# Editing a minibinder against a gammaproteobacterial anti-sigma factor

The target is an anti-sigma factor from unclassified Gammaproteobacteria, or possibly one domain of it.

Target sequence: MADKRKKIKERRGQTSKLIDHMLVERHQLLALLLQTSSIKAEKPSDTDLDLLNEFCQVLVDYIAAGHFGLYERIVKKKERRKSVAGTAVQVYPEIDETTQIALSFNEKYDPDNAATDLSQLHEDLSGLGVALTTRIEMEDQLIQQLFDASASVRA

Starting binder: MKKKKSKEEEKDEKRLERIAKRIGEQSPNIDGPQLEVILAIIYALFSLAKMGLLSSREIPVYMKAFRDLGIPDDLVEELEEVLMSVLKRKK

Co-folded model of the target and the binder:
């Protein structure tokens, strides 16, 4: 009985690993966001431009790849975890809106664009930061439901 | 369904909100867009701490960065204390 979390953790091993992966990428994204917010937009160095490019790559990876797959899988597993599926339907429109904001940011600051103008970088990062905060809050609601739904199953 | 918050979690959330408000009021040298980025990161770190997924090794890195950006030392210390307290409860 003292090993209260071991069996639940093993049953949720794949979901927990996906969540852990998402949270590691979230940390990387937030650290890069903070560093990018300090770029001198009027006179960026080569290192600043490399940083912005790295930020854009991590942003796309966070938004579009494994996290999107996890979210869609949770929604499609409605039969097993109704509380999680209900939360996902409720938060999905806001998550989708933040995805569009992030993709627009990435398109604007894509290094393949010929005349990258950084004069709006700080304002765009502020809007993106608000969007990412909203997304993080919505994702945390899903994560909390995943833990709560797993705990209720054993009763 | 609903989540259960302890009274300690509610206290930490209210304390964090007060710290965030004071950061906005007492950091006039940080422009508005950068301040909003910083506040978004603070809330994200708090969320990670509540889940037990914030590394204690990363906290000093963020606290130093916040000080370097001009956030008052006393607010950075209060923020660090909240994050560490929440993290310790999840261990």
């Amino acid at each position: 009985m003292a090993d209260k979390r071991k069996k639940i953790k093993e049953r949720r091993g794949q979901t927990s690993k996906l969540i852990d992966h998402m949270l590691v990428e979230r940390h990387q994204l937030l650290a890069l966001l903070l560093q990018t917010s300090s770029i001198k937009a009027e006179k960026p160095s080569d290192t600043d431009l490399d940083l912005l490019n790295e930020f854009c790559q991590v942003l796309v990876d966070y938004i579009a790849a494994g996290h999107f797959g996890l979210y869609e899988r949770i929604v499609k597993k409605k039969e097993r975890r109704k509380s999680v599926a209900g939360t996902a339907v409720q938060v999905y429109p806001e998550i989708d809106e933040t995805t569009q904001i992030a993709l627009s940011f990435n398109e604007k600051y894509d290094p393949d664009n010929a005349a990258t103008d950084l004069s709006q970088l700080h304002e765009d990062l502020s809007g993106l930061g608000v969007a990412l905060t909203t997304r993080i809050e919505m994702e945390d609601q899903l994560i909390q439901q995943l833990f709560d739904a797993s705990a209720s199953v054993r009763a | 369904m609903k989540k259960k918050k302890s009274k300690e979690e509610e206290k930490d959330e209210k304390r964090l909100e007060r710290i965030a408000k004071r950061i906005g009021e007492q950091s006039p040298n940080i422009d508005g867009p950068q301040l909003e980025v910083i506040l978004a990161i603070i809330y994200a770190l708090f969320s990670l701490a509540k889940m037990g997924l914030l590394s204690s090794r990363e906290i000093p890195v963020y606290m130093k960065a916040f000080r370097d950006l001009g956030i008052p030392d006393d607010l950075v210390e209060e923020l660090e204390e909240v994050l560490m307290s929440v993290l310790k409860r999840k261990k």

All structures and outcomes here are computed predictions, untested by experiment.

## F66K

Binder Phe66, in helix 3, rests against target Leu34. With F66K installed, the binder is predicted to be far inferior to its parent, the best design so far. It has no reliable placement on the target, probably because a charged lysine replaces a hydrophobic ring poorly. The edit is dropped.

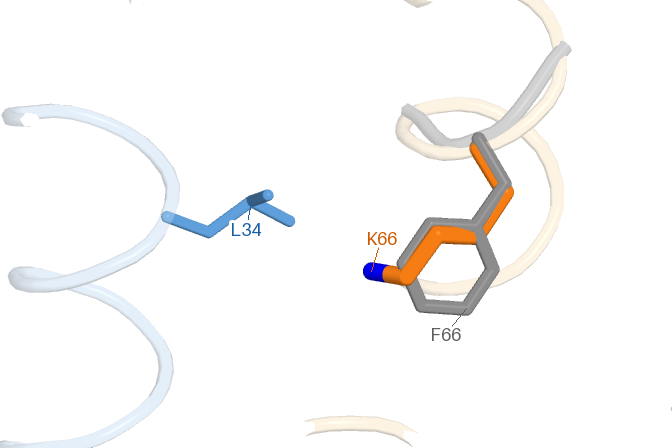
F66K is overlaid on the earlier design's pose, with the old side chain gray, the new one orange and target Leu34 blue. Here and below, any dashes link polar atoms that lie close in one sampled model; the text follows the consensus of the predictions, so the two can differ.

## E36P, A44P and L69F

In binder helix 2, Glu36 hydrogen-bonds to target Ser126 and Ala44 meets target Leu30 and Ile136. In helix 3, Leu69 touches target Leu34. The expectation is that these edits greatly weaken binding, so none is kept. The binding arrangement becomes uncertain. Proline lacks the amide hydrogen a helix needs, making damage to helix 2 plausible, although L69F may contribute.

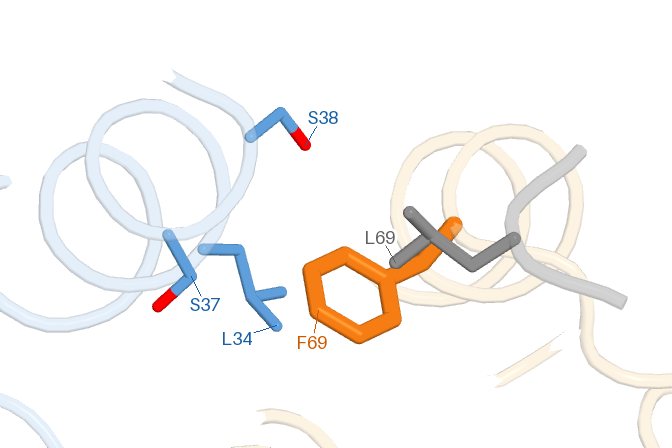
L69F is shown with target Leu34, Ser37 and Ser38.

## Y62S and F66W

Binder Tyr62, in helix 3, hydrogen-bonds to target His27 and touches target Ala31, while binder Phe66 covers target Leu34. Together, Y62S and F66W are predicted to be highly unfavorable for binding and are discarded. No dependable complex emerges. Serine may leave a gap, or tryptophan may crowd its neighbors.

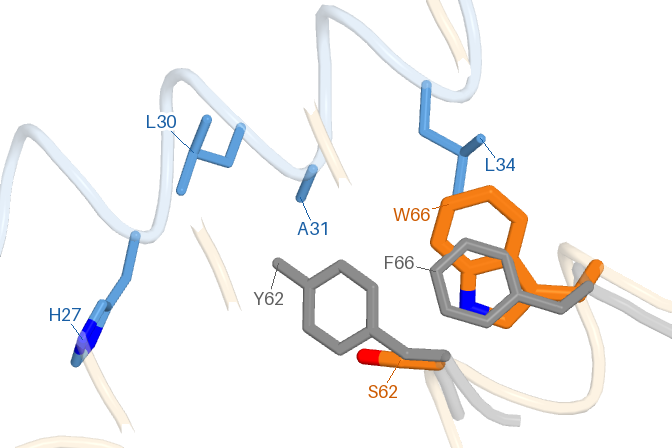
Y62S and F66W appear with target His27, Leu30, Ala31 and Leu34.

## I38K and E58D

Binder Ile38 grazes target Leu34, and binder Glu58 hydrogen-bonds to target His27. The binder bearing both edits is expected to engage the target less tightly than the parent, which stays. Its position is uncertain. Lysine brings charge near a hydrophobic surface, and the shorter aspartate may not reach the histidine.

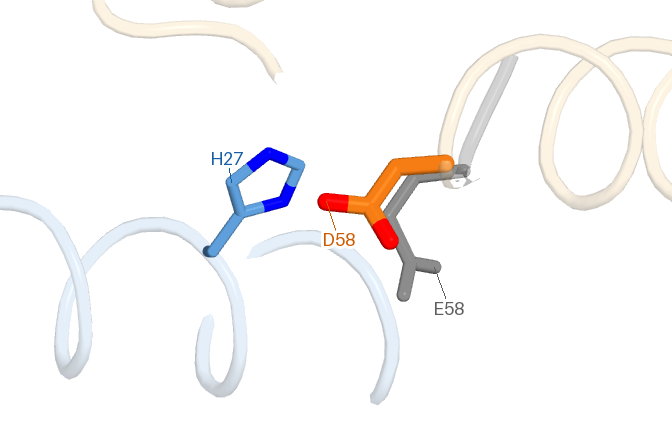
E58D is shown beside target His27.

## L53Y and Y62A

Binder Leu53, in a loop, contacts target Leu23, and binder Tyr62 lies against target His27 and Ala31. On this prediction, the pair would make binding much weaker, and it is rejected. The complex cannot be placed with confidence. Losing the ring at 62 is again a suspect, though the bulkier, more polar residue at 53 could also matter.

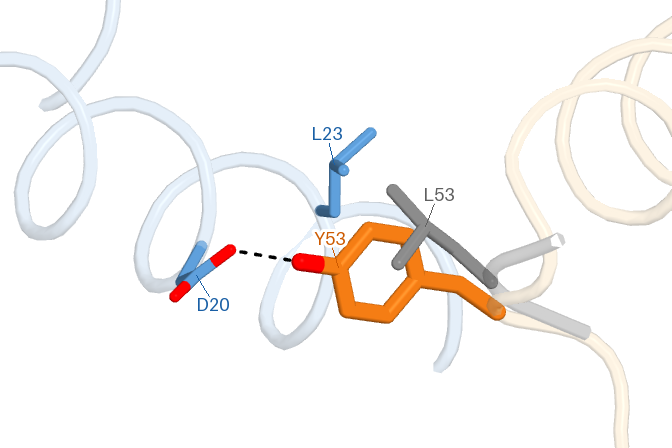
L53Y is shown with target Asp20 and Leu23.

## D31N

Binder Asp31, in a loop, only brushes target His122. For the D31N variant, the modelled interface binds about as well as before, and the parent is retained. Asn31 has no lasting target contact, and binder Leu48 loses touch with target Leu23. The charge at this peripheral position seems to matter little.

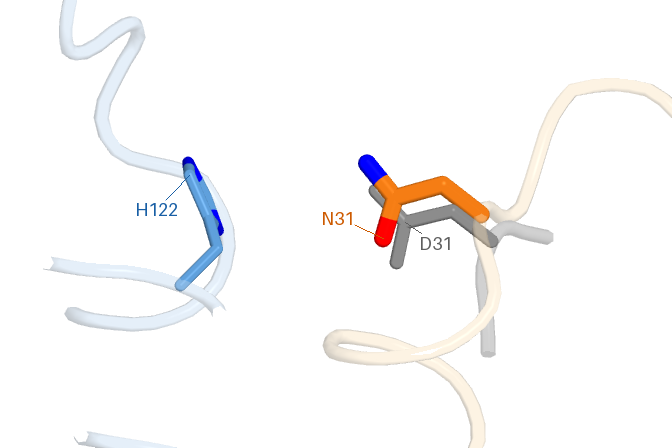
D31N appears beside target His122.

## A40S

Binder Ala40, in helix 2, sits against target Gly129. With A40S installed, the binder is predicted to be far superior, and it becomes the parent.

Ser40 keeps the glycine contact, and its backbone hydrogen-bonds to target Thr133. Binder Met51 gains contact with target Gln144 and binder Tyr62 with target Leu30, while binder Leu48 leaves target Leu23. Glycine allows a helix to approach closely, and the small serine may seat it better. The new bond does not use the serine hydroxyl, so the benefit may be indirect.

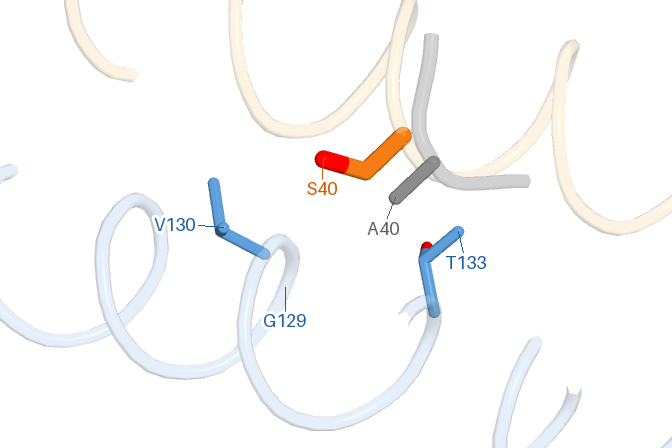
A40S is shown with target Gly129, Val130 and Thr133.

## V37Y

Binder Val37, in helix 2, nestles among target Leu33, Ser37 and Leu125. The expectation is that V37Y greatly weakens binding, so valine stays. The variant finds no convincing position, most likely because tyrosine is too large for this recess.

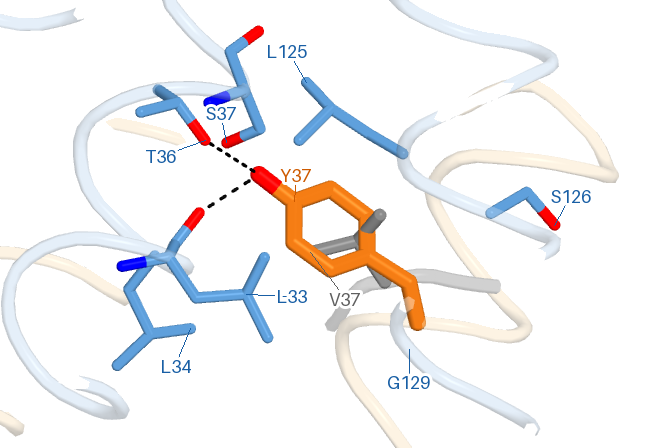
V37Y appears with target Leu33, Leu34, Thr36, Ser37, Leu125, Ser126 and Gly129.

## Y62L and L69S

Binder Tyr62 hydrogen-bonds to the side chain and backbone of target His27 and touches target Leu30. Binder Leu69 meets target Leu34. These edits are predicted to be very unfavorable for binding and are dropped.

Leu62 touches only target Ala31, Ser69 hydrogen-bonds to target Ser38, and binder Gln34 loses a bond to target Ser37. The new polar contact apparently cannot offset the loss of the ring and of cover over target Leu34.

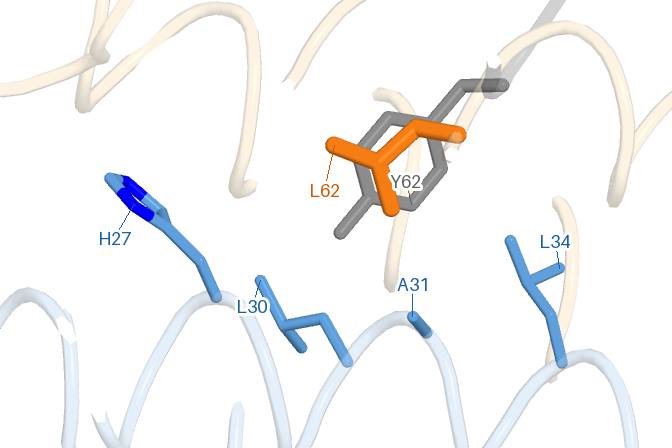
Y62L is shown with target His27, Leu30, Ala31 and Leu34.

## V61E and A65Q

In binder helix 3, Val61 has no persistent target contact and Ala65 just reaches target Leu34. The binder bearing V61E and A65Q is expected to engage the target more tightly than the parent, and both edits carry forward.

Glu61 hydrogen-bonds to target His27 as binder Glu58 gives up that role. Gln65 lies against target Ala31 and Leu34 and bonds to the backbone of the former. The longer side chains probably bridge space their predecessors left open.

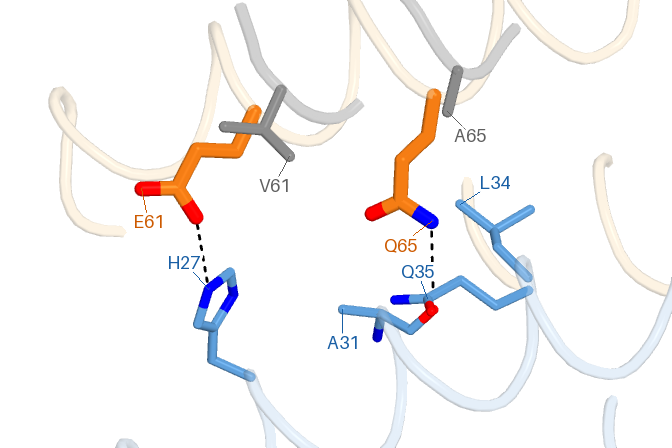
A65Q and V61E appear with target His27, Ala31, Leu34 and Gln35.

## Y43T, M51A and L54I

In binder helix 2, Tyr43 skims target Thr133 and Met51 contacts target Asp140 and Gln144. Binder Leu54, in a loop, has no regular target partner. On this prediction, the edits would make binding stronger, and all are kept.

Thr43 settles against target Thr133, the Ala51 backbone hydrogen-bonds to target Gln144, and Ile54 stays out of contact. Smaller side chains may let helix 2 lie closer, though no edit can be credited alone.

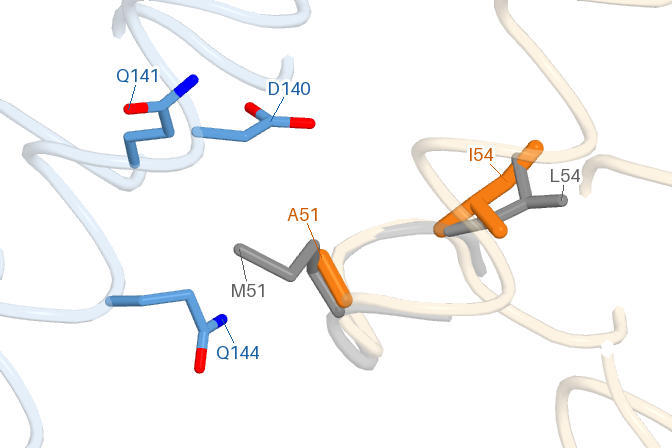
M51A and L54I are shown with target Asp140, Gln141 and Gln144.

## V37L, S47R and Y62W

Binder Val37 fits among target Leu33, Ser37 and Leu125, and binder Ser47 lightly touches target Glu137 and Asp140. Binder Tyr62 bonds to target His27 and covers target Leu30 and Ala31. For this variant, the modelled interface binds worse, so the parent stands.

Arg47 forms a salt bridge with target Glu137, and Trp62 extends to target Leu34. However, Leu37 retains only target Leu33, and binder Ser40 and Thr43 lose their packing against target Gly129 and Thr133. Added bulk may lift helix 2 away.

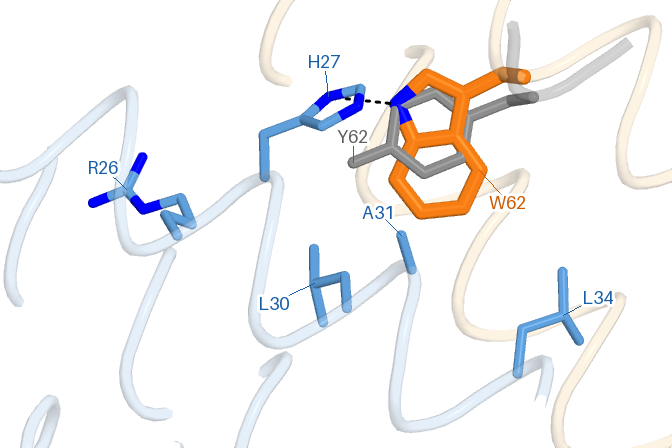
Y62W appears with target Arg26, His27, Leu30, Ala31 and Leu34.

## S40R, A51S and E58Q

Binder Ser40 touches target Gly129, the backbones of binder Ser40 and Ala51 bond to target Thr133 and Gln144 respectively, and binder Glu58 rests on target His27. With these edits installed, the binder is predicted to be inferior, and they are set aside.

Those contacts survive and Arg40 adds target Val130, but binder Leu48 loses target Ile136. Arginine may be awkward at such close quarters, though the contacts offer no clear explanation.

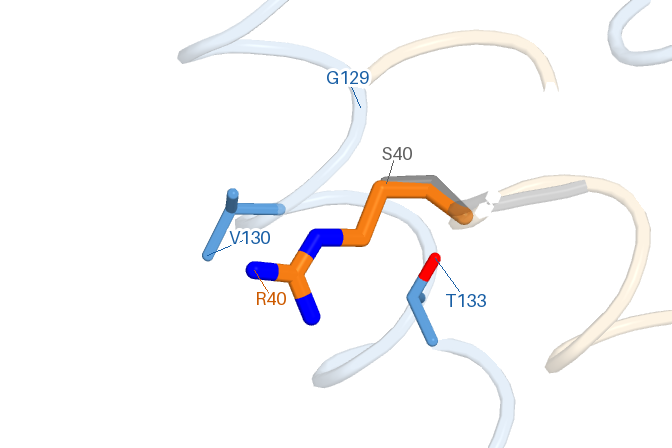
S40R is shown with target Gly129, Val130 and Thr133.

## Q34S and E61N

Binder Gln34, in helix 2, hydrogen-bonds to target Ser37 and Ser38, and binder Glu61 to target His27. The expectation is that these edits weaken binding sharply, and neither is kept.

Ser34 bonds instead to target His122 and the backbone of target Ser37, while Asn61 has no stable partner. Binder Glu58 regains its bond to target His27, but binder Tyr62 stops packing there. Both replacements are probably too short for the original interactions.

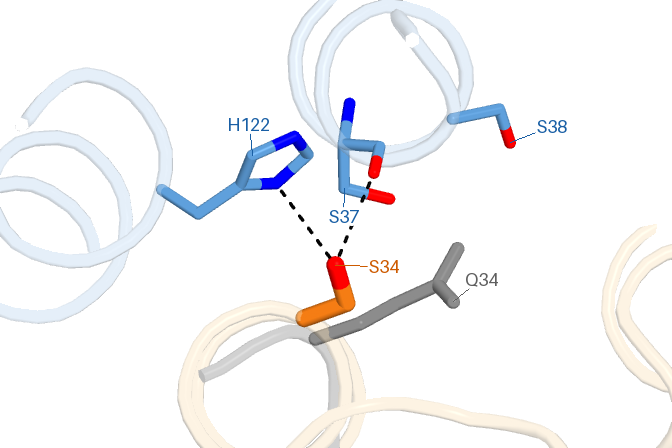
Q34S appears with target Ser37, Ser38 and His122.

## I41V, L48Q and Q65L

Binder Ile41 contacts target Leu33 and Leu34, and binder Leu48 contacts target Arg26 and Ile136. Binder Gln65 touches target Ala31 and Leu34, bonding to the alanine's backbone. The combination is predicted to be favorable for binding and becomes the parent.

Val41 keeps only target Leu34. Gln48 preserves its predecessor's contacts and adds a hydrogen bond to target Arg26. Leu65 gives up the backbone bond but extends to target Gln35. The gain may reflect better matching, with an amide beside arginine and a leucine on a largely nonpolar patch.

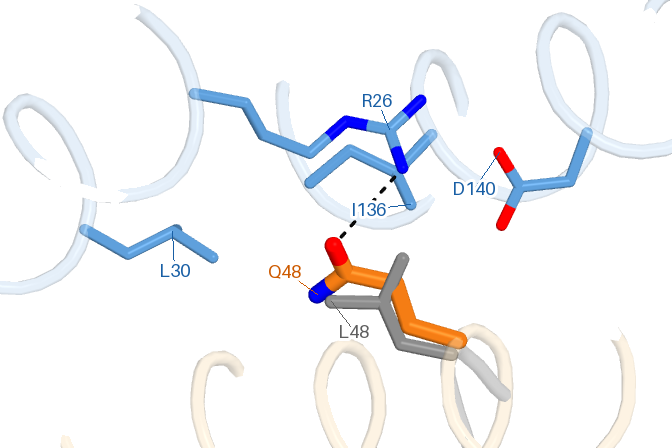
L48Q is shown with target Arg26, Leu30, Ile136 and Asp140.

## S47V and L53F

Binder Ser47 grazes target Glu137 and Asp140, while binder Leu53 lies among target Leu23, Asp140, Ile143 and Phe147. The binder bearing both edits is expected to engage the target about as tightly as the parent, which remains. Val47 rests against target Glu137 and Phe53 adds target Gln144. Extra nonpolar contact with these polar residues seems to offer little.

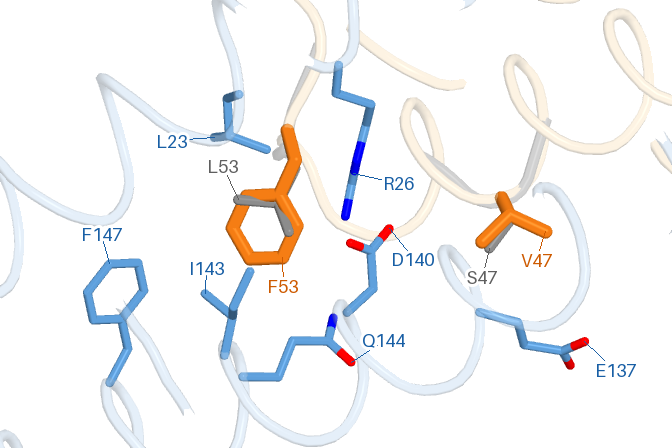
L53F and S47V appear with target Leu23, Arg26, Glu137, Asp140, Ile143, Gln144 and Phe147.

## E25K, P33D and Y62H

Binder Glu25, in helix 1, makes no sustained target contact, and binder Pro33 touches target His122 and Glu123. Binder Tyr62 covers target His27 and Leu30, hydrogen-bonding to the histidine. On this prediction, the edits would leave binding much the same, and they are not adopted.

Lys25 stays clear of the target, and Asp33 meets target His122 and Ser126. His62 keeps the packing without the hydrogen bonds, suggesting that the ring matters more than the hydroxyl.

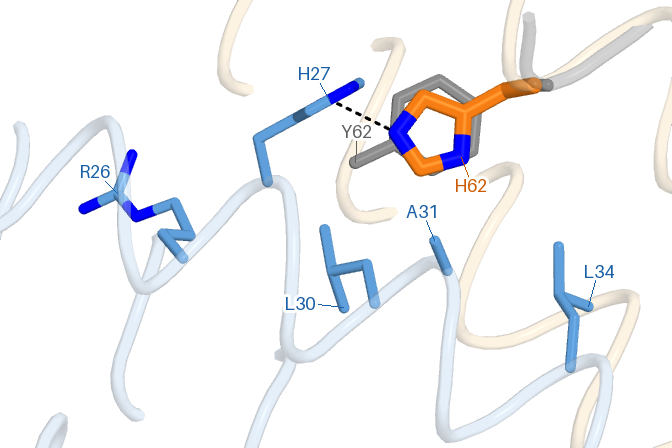
Y62H is shown with target Arg26, His27, Leu30, Ala31 and Leu34.

## E36Q, A51P and E61Q

Binder Glu36 bonds to target Ser126 and touches target Val130, binder Ala51 meets target Asp140 and Gln144, and binder Glu61 bonds to target His27. For this variant, the modelled interface binds about equally well, and the parent is unchanged.

Gln36 keeps its packing but loses the bond, Pro51 retains target Gln144, and Gln61 still bonds to target His27. Neither glutamate's charge appears essential, and proline may be tolerated because helix 2 ends here.

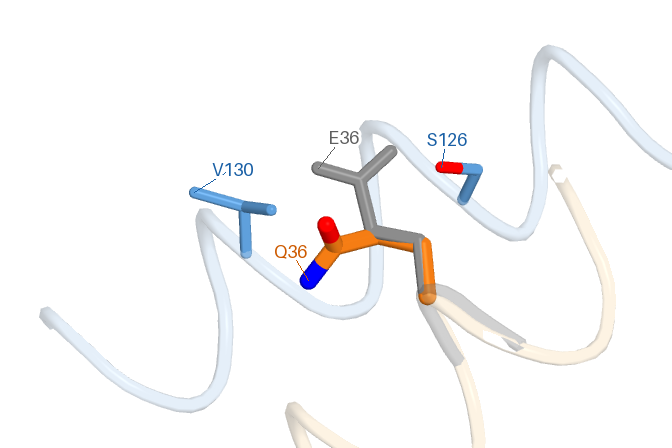
E36Q appears with target Ser126 and Val130.

## The resulting design

The best design carries A40S, I41V, Y43T, L48Q, M51A, L54I, V61E and A65L, the last reached through glutamine. It is predicted to bind far better than the starting design, with a confidently modelled interface.

Final binder: MKKKKSKEEEKDEKRLERIAKRIGEQSPNIDGPQLEVILSVITALFSQAKAGLISSREIPEYMKLFRDLGIPDDLVEELEEVLMSVLKRKK

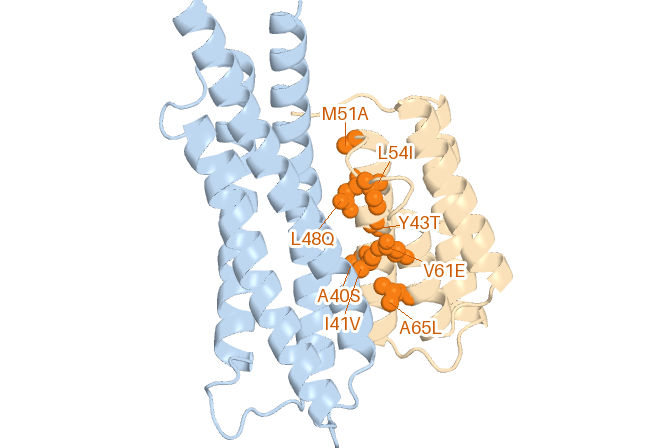
The final complex is shown with the target pale blue, the binder pale orange and side chains that differ from the start as orange spheres.

## What this target wants

The predictions favor compact side chains along binder helix 2: Val37 in the recess by target Leu33 and Leu125, Ser40 against target Gly129, and Thr43 and Ala44 by target Thr133. They also favor hydrophobic cover for target Leu34, supplied by binder Val41, Leu65, Phe66 and Leu69. Binder position 62 appears to need a ring, tyrosine or histidine, against target His27 and Leu30, while binder Leu53 covers target Leu23, Ile143 and Phe147.

Around this core, the predictions prefer polar side chains with enough reach: binder Gln34 for target Ser37 and Ser38, binder Gln48 for target Arg26, and glutamate or glutamine at binder position 61 for target His27.

They argue most directly against tyrosine at binder position 37 and lysine at 66. Since the other evidence comes from combined edits, they warn more tentatively against prolines within helix 2, bulk at 40, nonaromatic residues at 62 and shorter side chains at 34 and 61.